# An antibody against a stress-response A/B barrel protein

Our target is a stress-response A/B barrel domain-containing protein from the fungal group Pleosporomycetidae. The site we are looking at runs along a helical stretch and into a loop rich in glycine and proline. The binder is an antibody Fv, a pair of heavy-chain and light-chain variable domains.

Here is the target, which may be one domain of a larger protein: MPQIQRLTLFKIPDAADLDQALAAYAKLEANNQKDGKPYILQMKAYKLHEDERSQGYTLAARTVFASLDDMKYYDNDCPAHGELKATVKPLIKGGPPLVLYMDF

And here is the starting antibody: VH: QVQLQQSGPELVKPGASVKISCKASGYTSTSFYMNWVKQRPGQGLEWIGRIFLAKGYTNYSEKFKGKATLTADKSSSTAYMHLSSLTSVDSAVYFCAREIFAENIIDIMDYWGQGTSVTVSS VL: DILLTQSPAILSVSPGERVSLSCRASQSVYSDLHWYQQRTNGSPRPLIKYASTLVSGIPSRFSGSGSGTDFTLNINSVESEDIADYFCQQDSGFHDTFGAGTKLELK

A model of the two together, with the target as the first chain:
Amino acid sequence: MPQIQRLTLFKIPDAADLDQALAAYAKLEANNQKDGKPYILQMKAYKLHEDERSQGYTLAARTVFASLDDMKYYDNDCPAHGELKATVKPLIKGGPPLVLYMDF
Amino acid sequence: QVQLQQSGPELVKPGASVKISCKASGYTSTSFYMNWVKQRPGQGLEWIGRIFLAKGYTNYSEKFKGKATLTADKSSSTAYMHLSSLTSVDSAVYFCAREIFAENIIDIMDYWGQGTSVTVSS
Amino acid sequence: DILLTQSPAILSVSPGERVSLSCRASQSVYSDLHWYQQRTNGSPRPLIKYASTLVSGIPSRFSGSGSGTDFTLNINSVESEDIADYFCQQDSGFHDTFGAGTKLELK
């Protein structure tokens, strides 16, 4: 079964807020669990270079899951992802995150 | 379909406290904020604060710090608002409103409860 | 806190007219400005999110525009069911705020 690669793009205009979002992703990497075990196969967040073609997005996060079920758990039930969402929500300006995912 | 069911009307005396509940059904995730909004008769909407059901994180309007305390019971998908030291200016309808984070999307207050009327009278 | 000023306070119109409701923010809210409708004795419901995105299930006669500090809600042909109060709300600042509302009524 194919793994799922996911890209999540954020509009976070403040530089200090970008650092805070990067730190939140580091906590997600350390703390993600499903049934007591880490389940996110790969996870990294990146500051984006400034470019008008980026349409105001400033941060990209890449997460890889073993299945669609694991991605649904990530969105709906994962406590570590819930913590990340709560940390990042006030930092986002000008629209919601863009979420893209594909077979990997 | 999502429904937010609030507790019934409250008639209380000045100085009393009240606890209003808001139960979310039709959605099994607790990965959402419950917002609370005040509306006095014939007046507009005032944001009180929000609570993240899964973890209990809160954010309060400065005006309502010390007046409102938000809690949640994630096992029953129920949010609570405690209002203390009630006076006549606290007489209002209080709404709960869901703000969902499903699929890593931050969205608006999409579903609202029916409102809970609180009347403070001598 | 970010102040949202809505104008006019009351707007009286005939059916079929085009209306525009204004919301001005005291500082930039980017596009994090949302519009809600509240009918008499009803709960608010969202109409427009992020300044211009129509909420699923809302009639296409509603539209929104603006960014930064100046925002507009349009109803291109008012119907009797549109009689309601309309509120703007921002979630860009540390705390959310609402405008005082515009009451839409029929002549």
């Amino acid at each position: 079964m194919p793994q799922i690669q996911r890209l999540t793009l954020f509009k976070i205009p403040d530089a200090a807020d970008l650092d805070q979002a990067l730190a939140a992703y580091a906590k997600l990497e350390a703390n993600n669990q499903k049934d007591g075990k880490p389940y996110i196969l790969q996870m990294k967040a990146y500051k984006l270079h400034e470019d008008e073609r980026s349409q105001g997005y400033t941060l990209a996060a890449r997460t890889v899951f073993a299945s669609l079920d694991d991605m649904k758990y990530y969105d709906n039930d994962c406590p570590a992802h819930g913590e990340l969402k709560a940390t990042v929500k006030p930092l986002i300006k000008g629209g919601p995150p863009l979420v893209l995912y594909m077979d990997f | 379909q999502v429904q937010l069911q609030q507790s019934g009307p409250e008639l209380v005396k000045p100085g009393a406290s009240v606890k209003i509940s808001c139960k979310a059904s039709g959605y099994t995730s607790t990965s959402f904020y419950m917002n609370w909004v005040k509306q006095r008769p014939g007046q507009g909407l005032e944001w009180i604060g929000r609570i993240f059901l899964a973890k209990g994180y809160t954010n309060y309007s400065e005006k309502f710090k010390g007046k409102a305390t938000l809690t949640a019971d994630k096992s029953s998908s129920t949010a609570y608002m405690h209002l203390s030291s009630l006076t006549s200016v606290d007489s209002a309808v209080y709404f709960c409103a869901r703000e969902i984070f499903a699929e890593n999307i931050i969205d608006i207050m999409d579903y609202w409860g029916q409102g809970t009327s609180v009347t403070v009278s001598s | 806190d970010i102040l949202l000023t809505q104008s006019p306070a009351i707007l009286s119109v005939s059916p079929g007219e085009r209306v525009s409701l204004s919301c001005r923010a005291s500082q930039s809210v980017y596009s994090d400005l949302h519009w809600y409708q509240q009918r008499t004795n009803g709960s608010p419901r969202p109409l427009i999110k992020y300044a211009s995105t129509l909420v699923s299930g809302i009639p296409s006669r509603f539209s929104g525009s603006g960014s930064g500090t100046d925002f507009t809600l349009n109803i291109n042909s008012v119907e009797s069911e549109d009689i309601a109060d309309y509120f703007c709300q921002q979630d860009s600042g540390f705390h959310d705020t609402f405008g005082a509302g515009t009451k839409l009524e029929l002549k």

Numbering is sequential along each chain and follows no antibody scheme. All structures and outcomes here are computed predictions, so real binding may differ.

At the start, the heavy chain faces the helical part of the target, from N76 to K89, while the light chain meets target P13 and the loop from K93 to P96. Each trial builds on the best design so far, which we will call the current lead.

## The helical edge and the loop at target K93

Trial 1 is heavy-chain S29D/light-chain D91G, and the prediction places it level with the current lead, our starting antibody. Heavy-chain S29 hydrogen-bonds to the backbone of target N76; aspartate stays against that residue but loses the bond. Light-chain D91 only grazes target K89, and glycine has no steady contact. Neither original side chain seems essential here, and the lead stands.

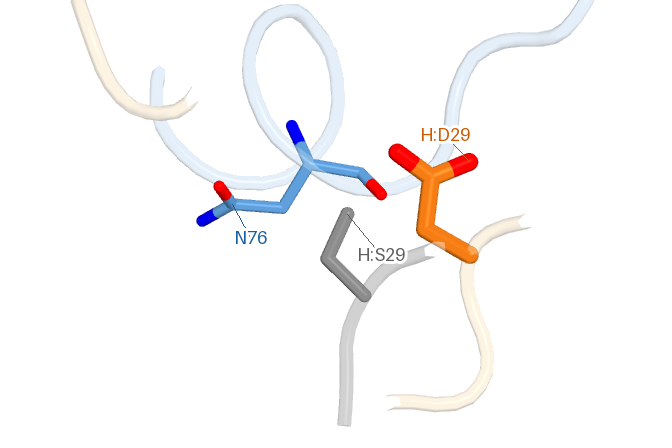
Heavy-chain S29D beside target N76, with the old side chain in gray, the new one in orange and the target in blue. Only one of the repeated predictions is pictured each time, with dashes for its possible hydrogen bonds; some don't hold up in repeat predictions, and the text doesn't count them.

Trial 2 is heavy-chain S29P alone, and predicted binding is on par with the current lead. Proline also rests on target N76 without the hydrogen bond. Heavy-chain Y27 and T30 now bond to that asparagine, which may compensate. We keep the serine.

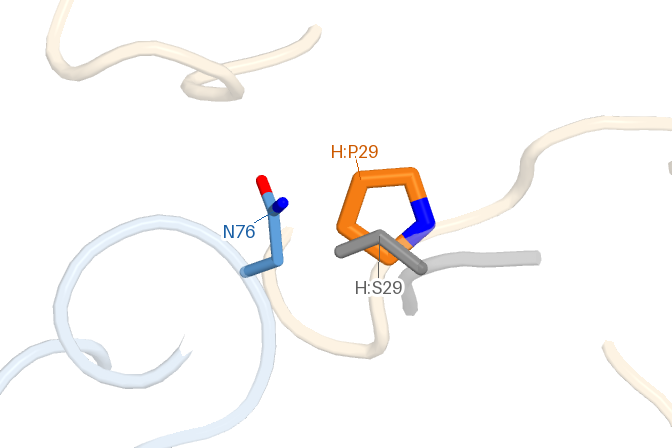
Heavy-chain S29P beside target N76.

Trial 3, light-chain S92I, is predicted to benefit binding, and it becomes the current lead. The serine bonds through its backbone to target K93, whereas isoleucine packs against that lysine, whose long hydrocarbon stem can suit a nonpolar neighbor. Light-chain D91 also gains a salt bridge to target K89, and light-chain F94 settles on target P90. The benefit may therefore come from how the whole antibody loop sits.

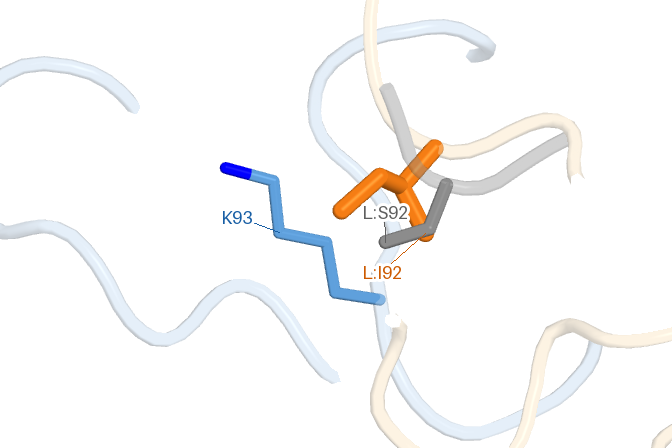
Light-chain S92I beside target K93.

Trial 4 is heavy-chain I105E with light-chain Y30R/Y50H, and the model places it far below the current lead. In the lead, heavy-chain I105 lies on target P97, light-chain Y30 on target P13 and K93, and light-chain Y50 on target G95 and P96. The variant has no reliable bound structure, so we cannot read its contacts. Putting more polar side chains against these prolines plausibly spoils the packing, but we cannot single out one change.

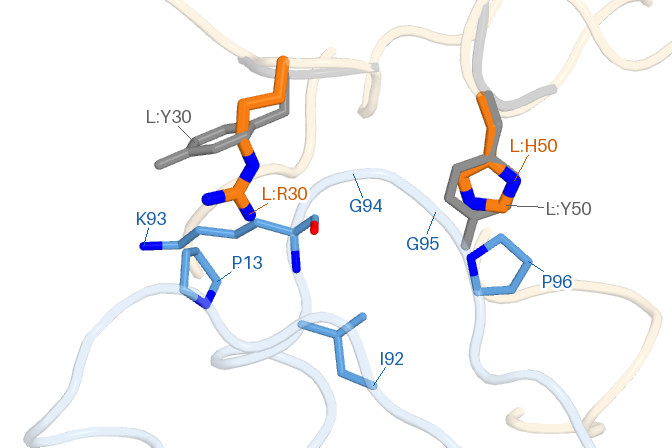
Light-chain Y30R/Y50H laid onto the earlier design's pose, near target P13 and I92 through P96.

## The helical face around target E83 and K89

Trial 5 combines heavy-chain A54L/K55N with light-chain F94K. Predicted binding is better than that of the current lead, so all three carry forward. Heavy-chain A54 has no steady contact, while leucine brushes target D77, C78, P79 and G82. Heavy-chain K55N gives up a salt bridge to target E83 for glancing contacts, and light-chain K94 rests on target P90 as the phenylalanine does.

Elsewhere, heavy-chain S29 and S31 gain hydrogen bonds to target N76 and the D75 backbone, respectively, while light-chain D91 loses its salt bridge. Perhaps a better fit at the helical edge outweighs the lost charge pairs, though no change is isolated.

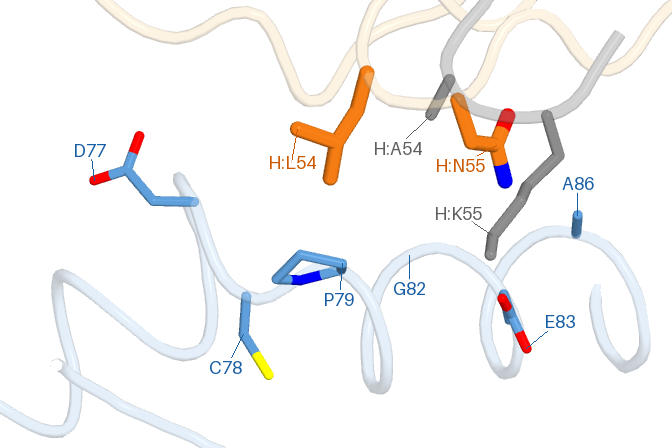
Heavy-chain A54L/K55N with target D77, C78, P79, G82, E83 and A86.

Trial 6, heavy-chain R50Y, is expected to be neutral for binding. The arginine lies against target K89, putting positive charges close together. Tyrosine keeps the packing and removes that repulsion, and light-chain I92 regains packing against target K93. The contacts do not explain why this brings no gain. Arginine stays.

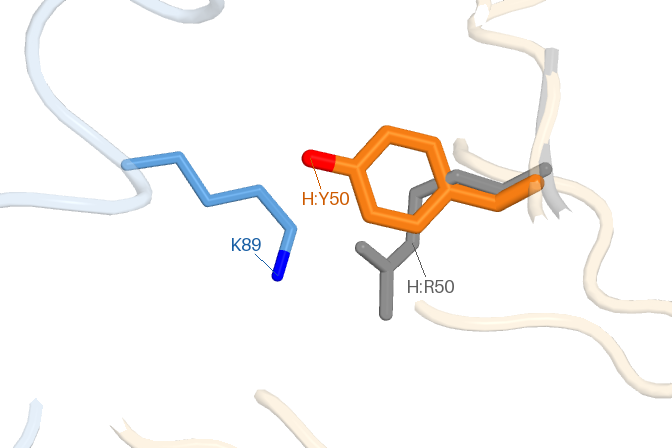
Heavy-chain R50Y beside target K89.

## The third heavy-chain loop and target K85

Trial 7 is heavy-chain F101E/light-chain D91N. The prediction puts it above the current lead, and we keep both changes. The phenylalanine spreads across target K85, K89, I92 and P97. Glutamate concentrates on target K85, lying along it and forming a salt bridge. Light-chain position 91 goes from grazing target K89 to no steady contact. The new charge pair is the likelier explanation, although the two changes arrive together.

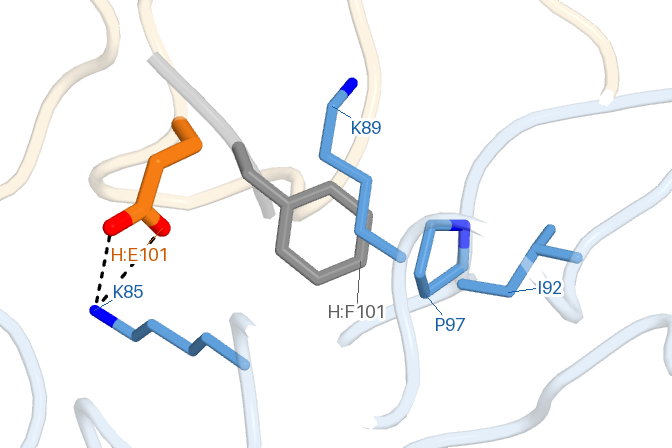
Heavy-chain F101E with target K85, K89, I92 and P97.

Trial 8 is heavy-chain S29A/E103M, and modelled binding is far worse than that of the current lead. Alanine loses the serine's hold on target N76. Heavy-chain E103 only skims target V99, but methionine presses against target F10 and K85. Meanwhile, target K85 loses its bonds to heavy-chain S31 and E101. Since heavy-chain position 29 tolerates other changes in an earlier lead, we might suspect the methionine of disturbing the arrangement around that lysine.

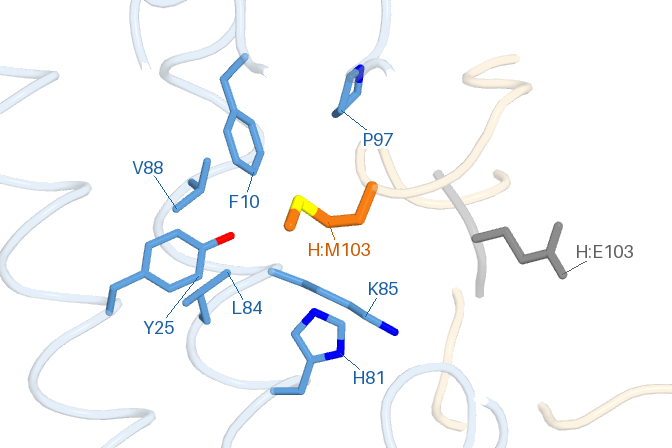
Heavy-chain E103M near target residues including F10 and K85, with the old binder laid onto the new pose.

Trial 9, heavy-chain E101L/A102S/I105E, is predicted to be strongly detrimental to binding. Leucine contacts target K85 and K89, and its backbone bonds to K85, but it cannot form the glutamate's salt bridge. Heavy-chain position 102 has no steady contact either way, and I105E loses a faint touch on target P97. The missing charge pair probably contributes, and the glutamate introduced near a proline may add to the cost.

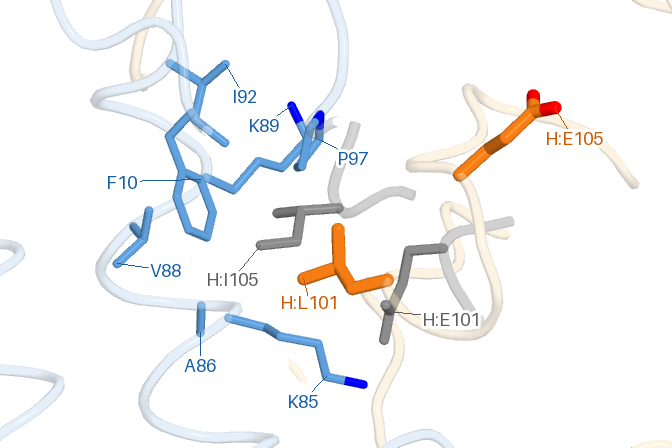
Heavy-chain E101L/I105E with target residues including K85, K89 and P97.

Trial 10 is heavy-chain I100Y, which the model ranks below the current lead. Neither side chain makes steady contact with the target, yet the neighboring heavy-chain E101 loses its salt bridge to target K85. The larger ring may reshape the antibody loop, which would let a residue matter without touching the target itself.

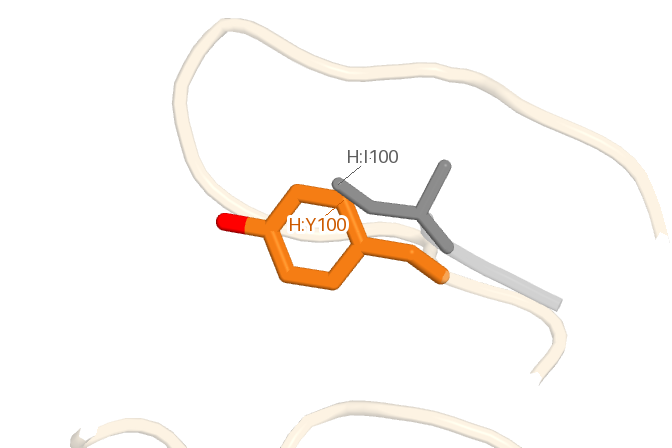
Heavy-chain I100Y, with no target residue close enough to be drawn.

## Across the site, from target P96 to K89

Trial 11 is light-chain Y50T/I92H, and predicted binding is far worse than that of the current lead. In the lead, the tyrosine covers target G95 and P96, and the isoleucine's backbone bonds to target K93. The variant cannot be placed on the target with confidence. A flat aromatic ring suits a glycine-proline surface, and threonine may be too small to replace it, but the histidine could also be responsible.

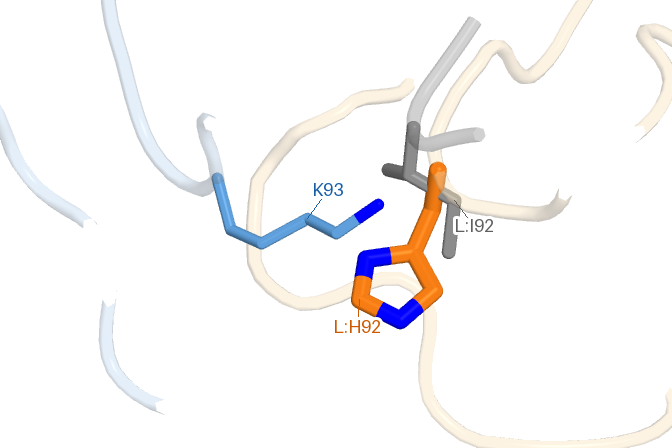
Light-chain I92H beside target K93.

Trial 12, heavy-chain Y33R/Y57L with light-chain Y50I, is expected to harm binding severely. In the lead, these tyrosines rest on target K89, A86 and the G95-P96 pair, respectively. Again, no dependable complex emerges. Arginine would bring more positive charge toward target K89, while the branched side chains lack a ring's flat face. Either could contribute.

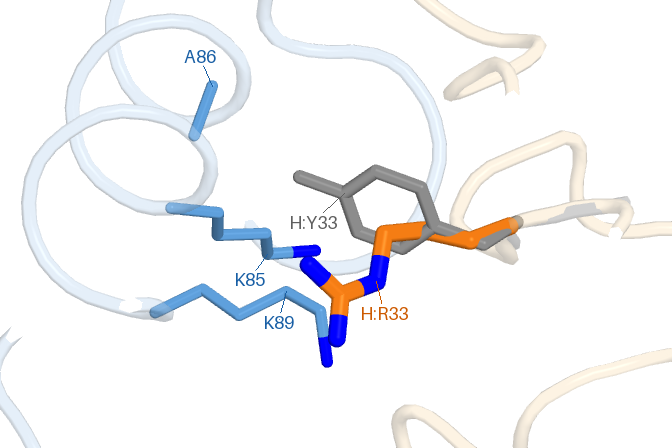
Heavy-chain Y33R laid onto the earlier design's pose, near target K85, A86 and K89.

Trial 13 is heavy-chain E101A/I106F, and the prediction places it below the current lead. Alanine offers target K85 a backbone hydrogen bond in place of the salt bridge. Heavy-chain I106 contacts target K89 and I92, whereas phenylalanine reaches target K85, K89 and P97. The aromatic packing apparently does not make up for what is lost, though we never see it tested alone.

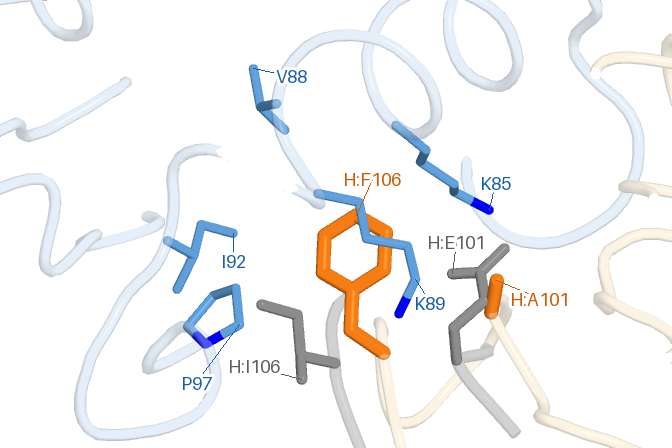
Heavy-chain E101A/I106F with target K85, V88, K89, I92 and P97.

Trial 14 is light-chain G93K, and computed binding is worse than that of the current lead. Glycine and lysine both just graze target P90. The losses appear across the interface: heavy-chain S29 loses its hydrogen bond to target N76, heavy-chain L54 its packing on target D77, and heavy-chain E101 its salt bridge. Glycine permits unusual backbone shapes, so replacing it may shift how the antibody sits, but the local contacts do not tell us.

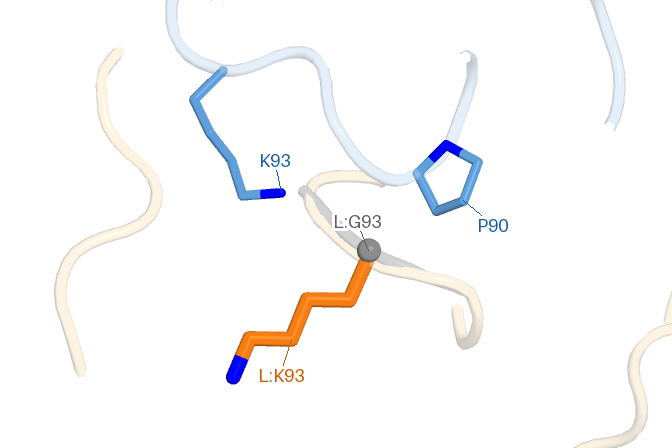
Light-chain G93K with target P90 and K93.

Trial 15, heavy-chain S31A/R50K/E103I, is predicted to be very damaging to binding. Alanine stays against target N76 but loses the serine's hydrogen bonds to target K85 and the D75 backbone. The new lysine keeps a positive charge near target K89 without the arginine's packing. Isoleucine trades the glutamate's faint contact with target V99 for packing on target K85. That echoes trial 8 and hints that a nonpolar residue fits poorly here, though both trials include other changes.

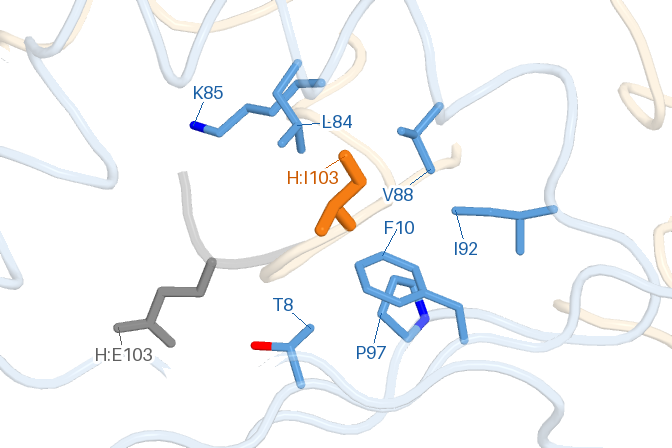
Heavy-chain E103I near target residues including F10, K85 and V88, with the old binder laid onto the new pose.

## The glycine-proline loop and its neighbors

Trial 16 is light-chain Y30N/D32N, which the model ranks far below the current lead. In the lead, the tyrosine lies on target P13 and K93, while the aspartate touches target K93 and bonds to the backbone of G94 and G95. We have no trustworthy structure for the variant complex. Asparagine lacks both the tyrosine's broad ring and the aspartate's charge, which suits backbone NH groups and a nearby lysine, so either change could loosen the hold on this loop.

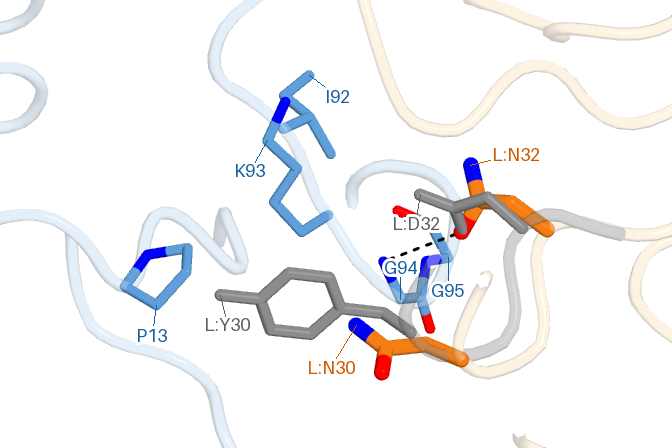
Light-chain Y30N/D32N with target P13, I92, K93, G94 and G95.

Trial 17 is heavy-chain S29D/E99T/I105Q, and predicted binding is far worse than that of the current lead. In the lead, the serine bonds to target N76, the glutamate forms a salt bridge with target K89, and the isoleucine brushes target P97. The variant's placement is too uncertain to read. Heavy-chain S29D is tolerated in trial 1, albeit in a different background, so suspicion falls more on the lost charge at position 99 or the polar residue at 105.

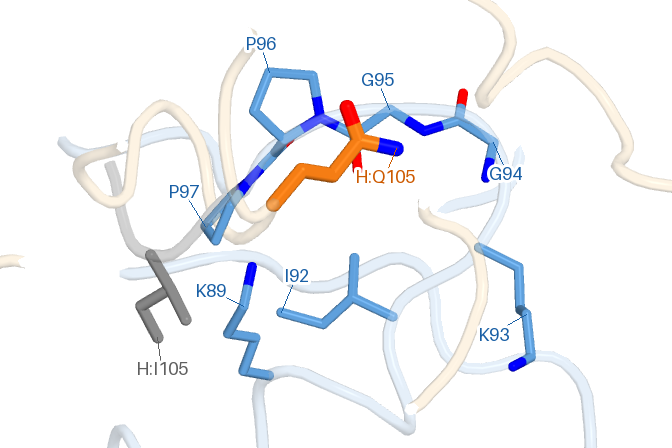
Heavy-chain I105Q laid onto the earlier design's pose, near target K89 and I92 through P97.

## The interface as a whole

The best design is the one from trial 7, carrying heavy-chain A54L/K55N/F101E and light-chain D91N/S92I/F94K. It is predicted to bind far better than the starting antibody, and its interface is modelled with confidence.

Here is its sequence: VH: QVQLQQSGPELVKPGASVKISCKASGYTSTSFYMNWVKQRPGQGLEWIGRIFLLNGYTNYSEKFKGKATLTADKSSSTAYMHLSSLTSVDSAVYFCAREIEAENIIDIMDYWGQGTSVTVSS VL: DILLTQSPAILSVSPGERVSLSCRASQSVYSDLHWYQQRTNGSPRPLIKYASTLVSGIPSRFSGSGSGTDFTLNINSVESEDIADYFCQQNIGKHDTFGAGTKLELK

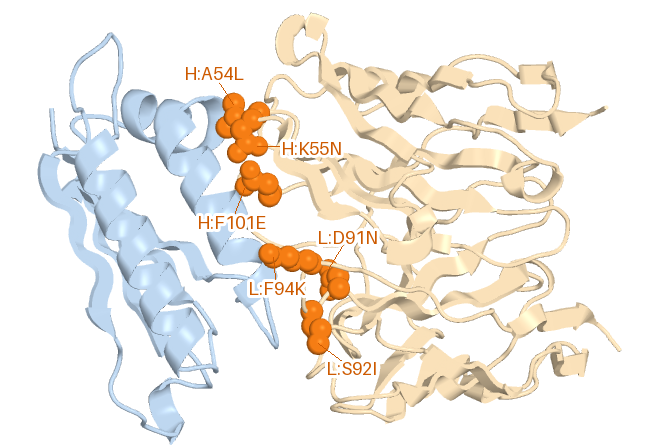
The whole final complex, with the target in pale blue, the antibody in pale orange and the side chains that differ from the start as orange spheres.

So what does this target want? Along the helical face, the predictions favor acidic partners for the lysines: heavy-chain E101 for target K85, and heavy-chain E99 for target K89, with heavy-chain Y33 and I106 packed around the latter. Every variant that loses the K85 salt bridge falls behind. Toward the edge, the favored design has the hydroxyl of heavy-chain S31 for hydrogen bonding and heavy-chain F52, L54 and Y57 for packing.

On the loop side, the predictions favor aromatic rings at light-chain positions 30 and 50 against target P13 and P96, and light-chain D32 against the backbone of the target's glycines. That evidence comes from combined changes. Single changes support isoleucine over serine at light-chain 92, and suggest some freedom at heavy-chain 29 and 50.

The predictions argue against tyrosine at heavy-chain 100 and lysine at light-chain 93, even though those positions have little or no contact with the target. More tentatively, they disfavor nonpolar residues at heavy-chain 103 and polar ones at heavy-chain 105. Above all, they favor keeping the target's lysines paired with acids and its glycine-proline loop flanked by tyrosines.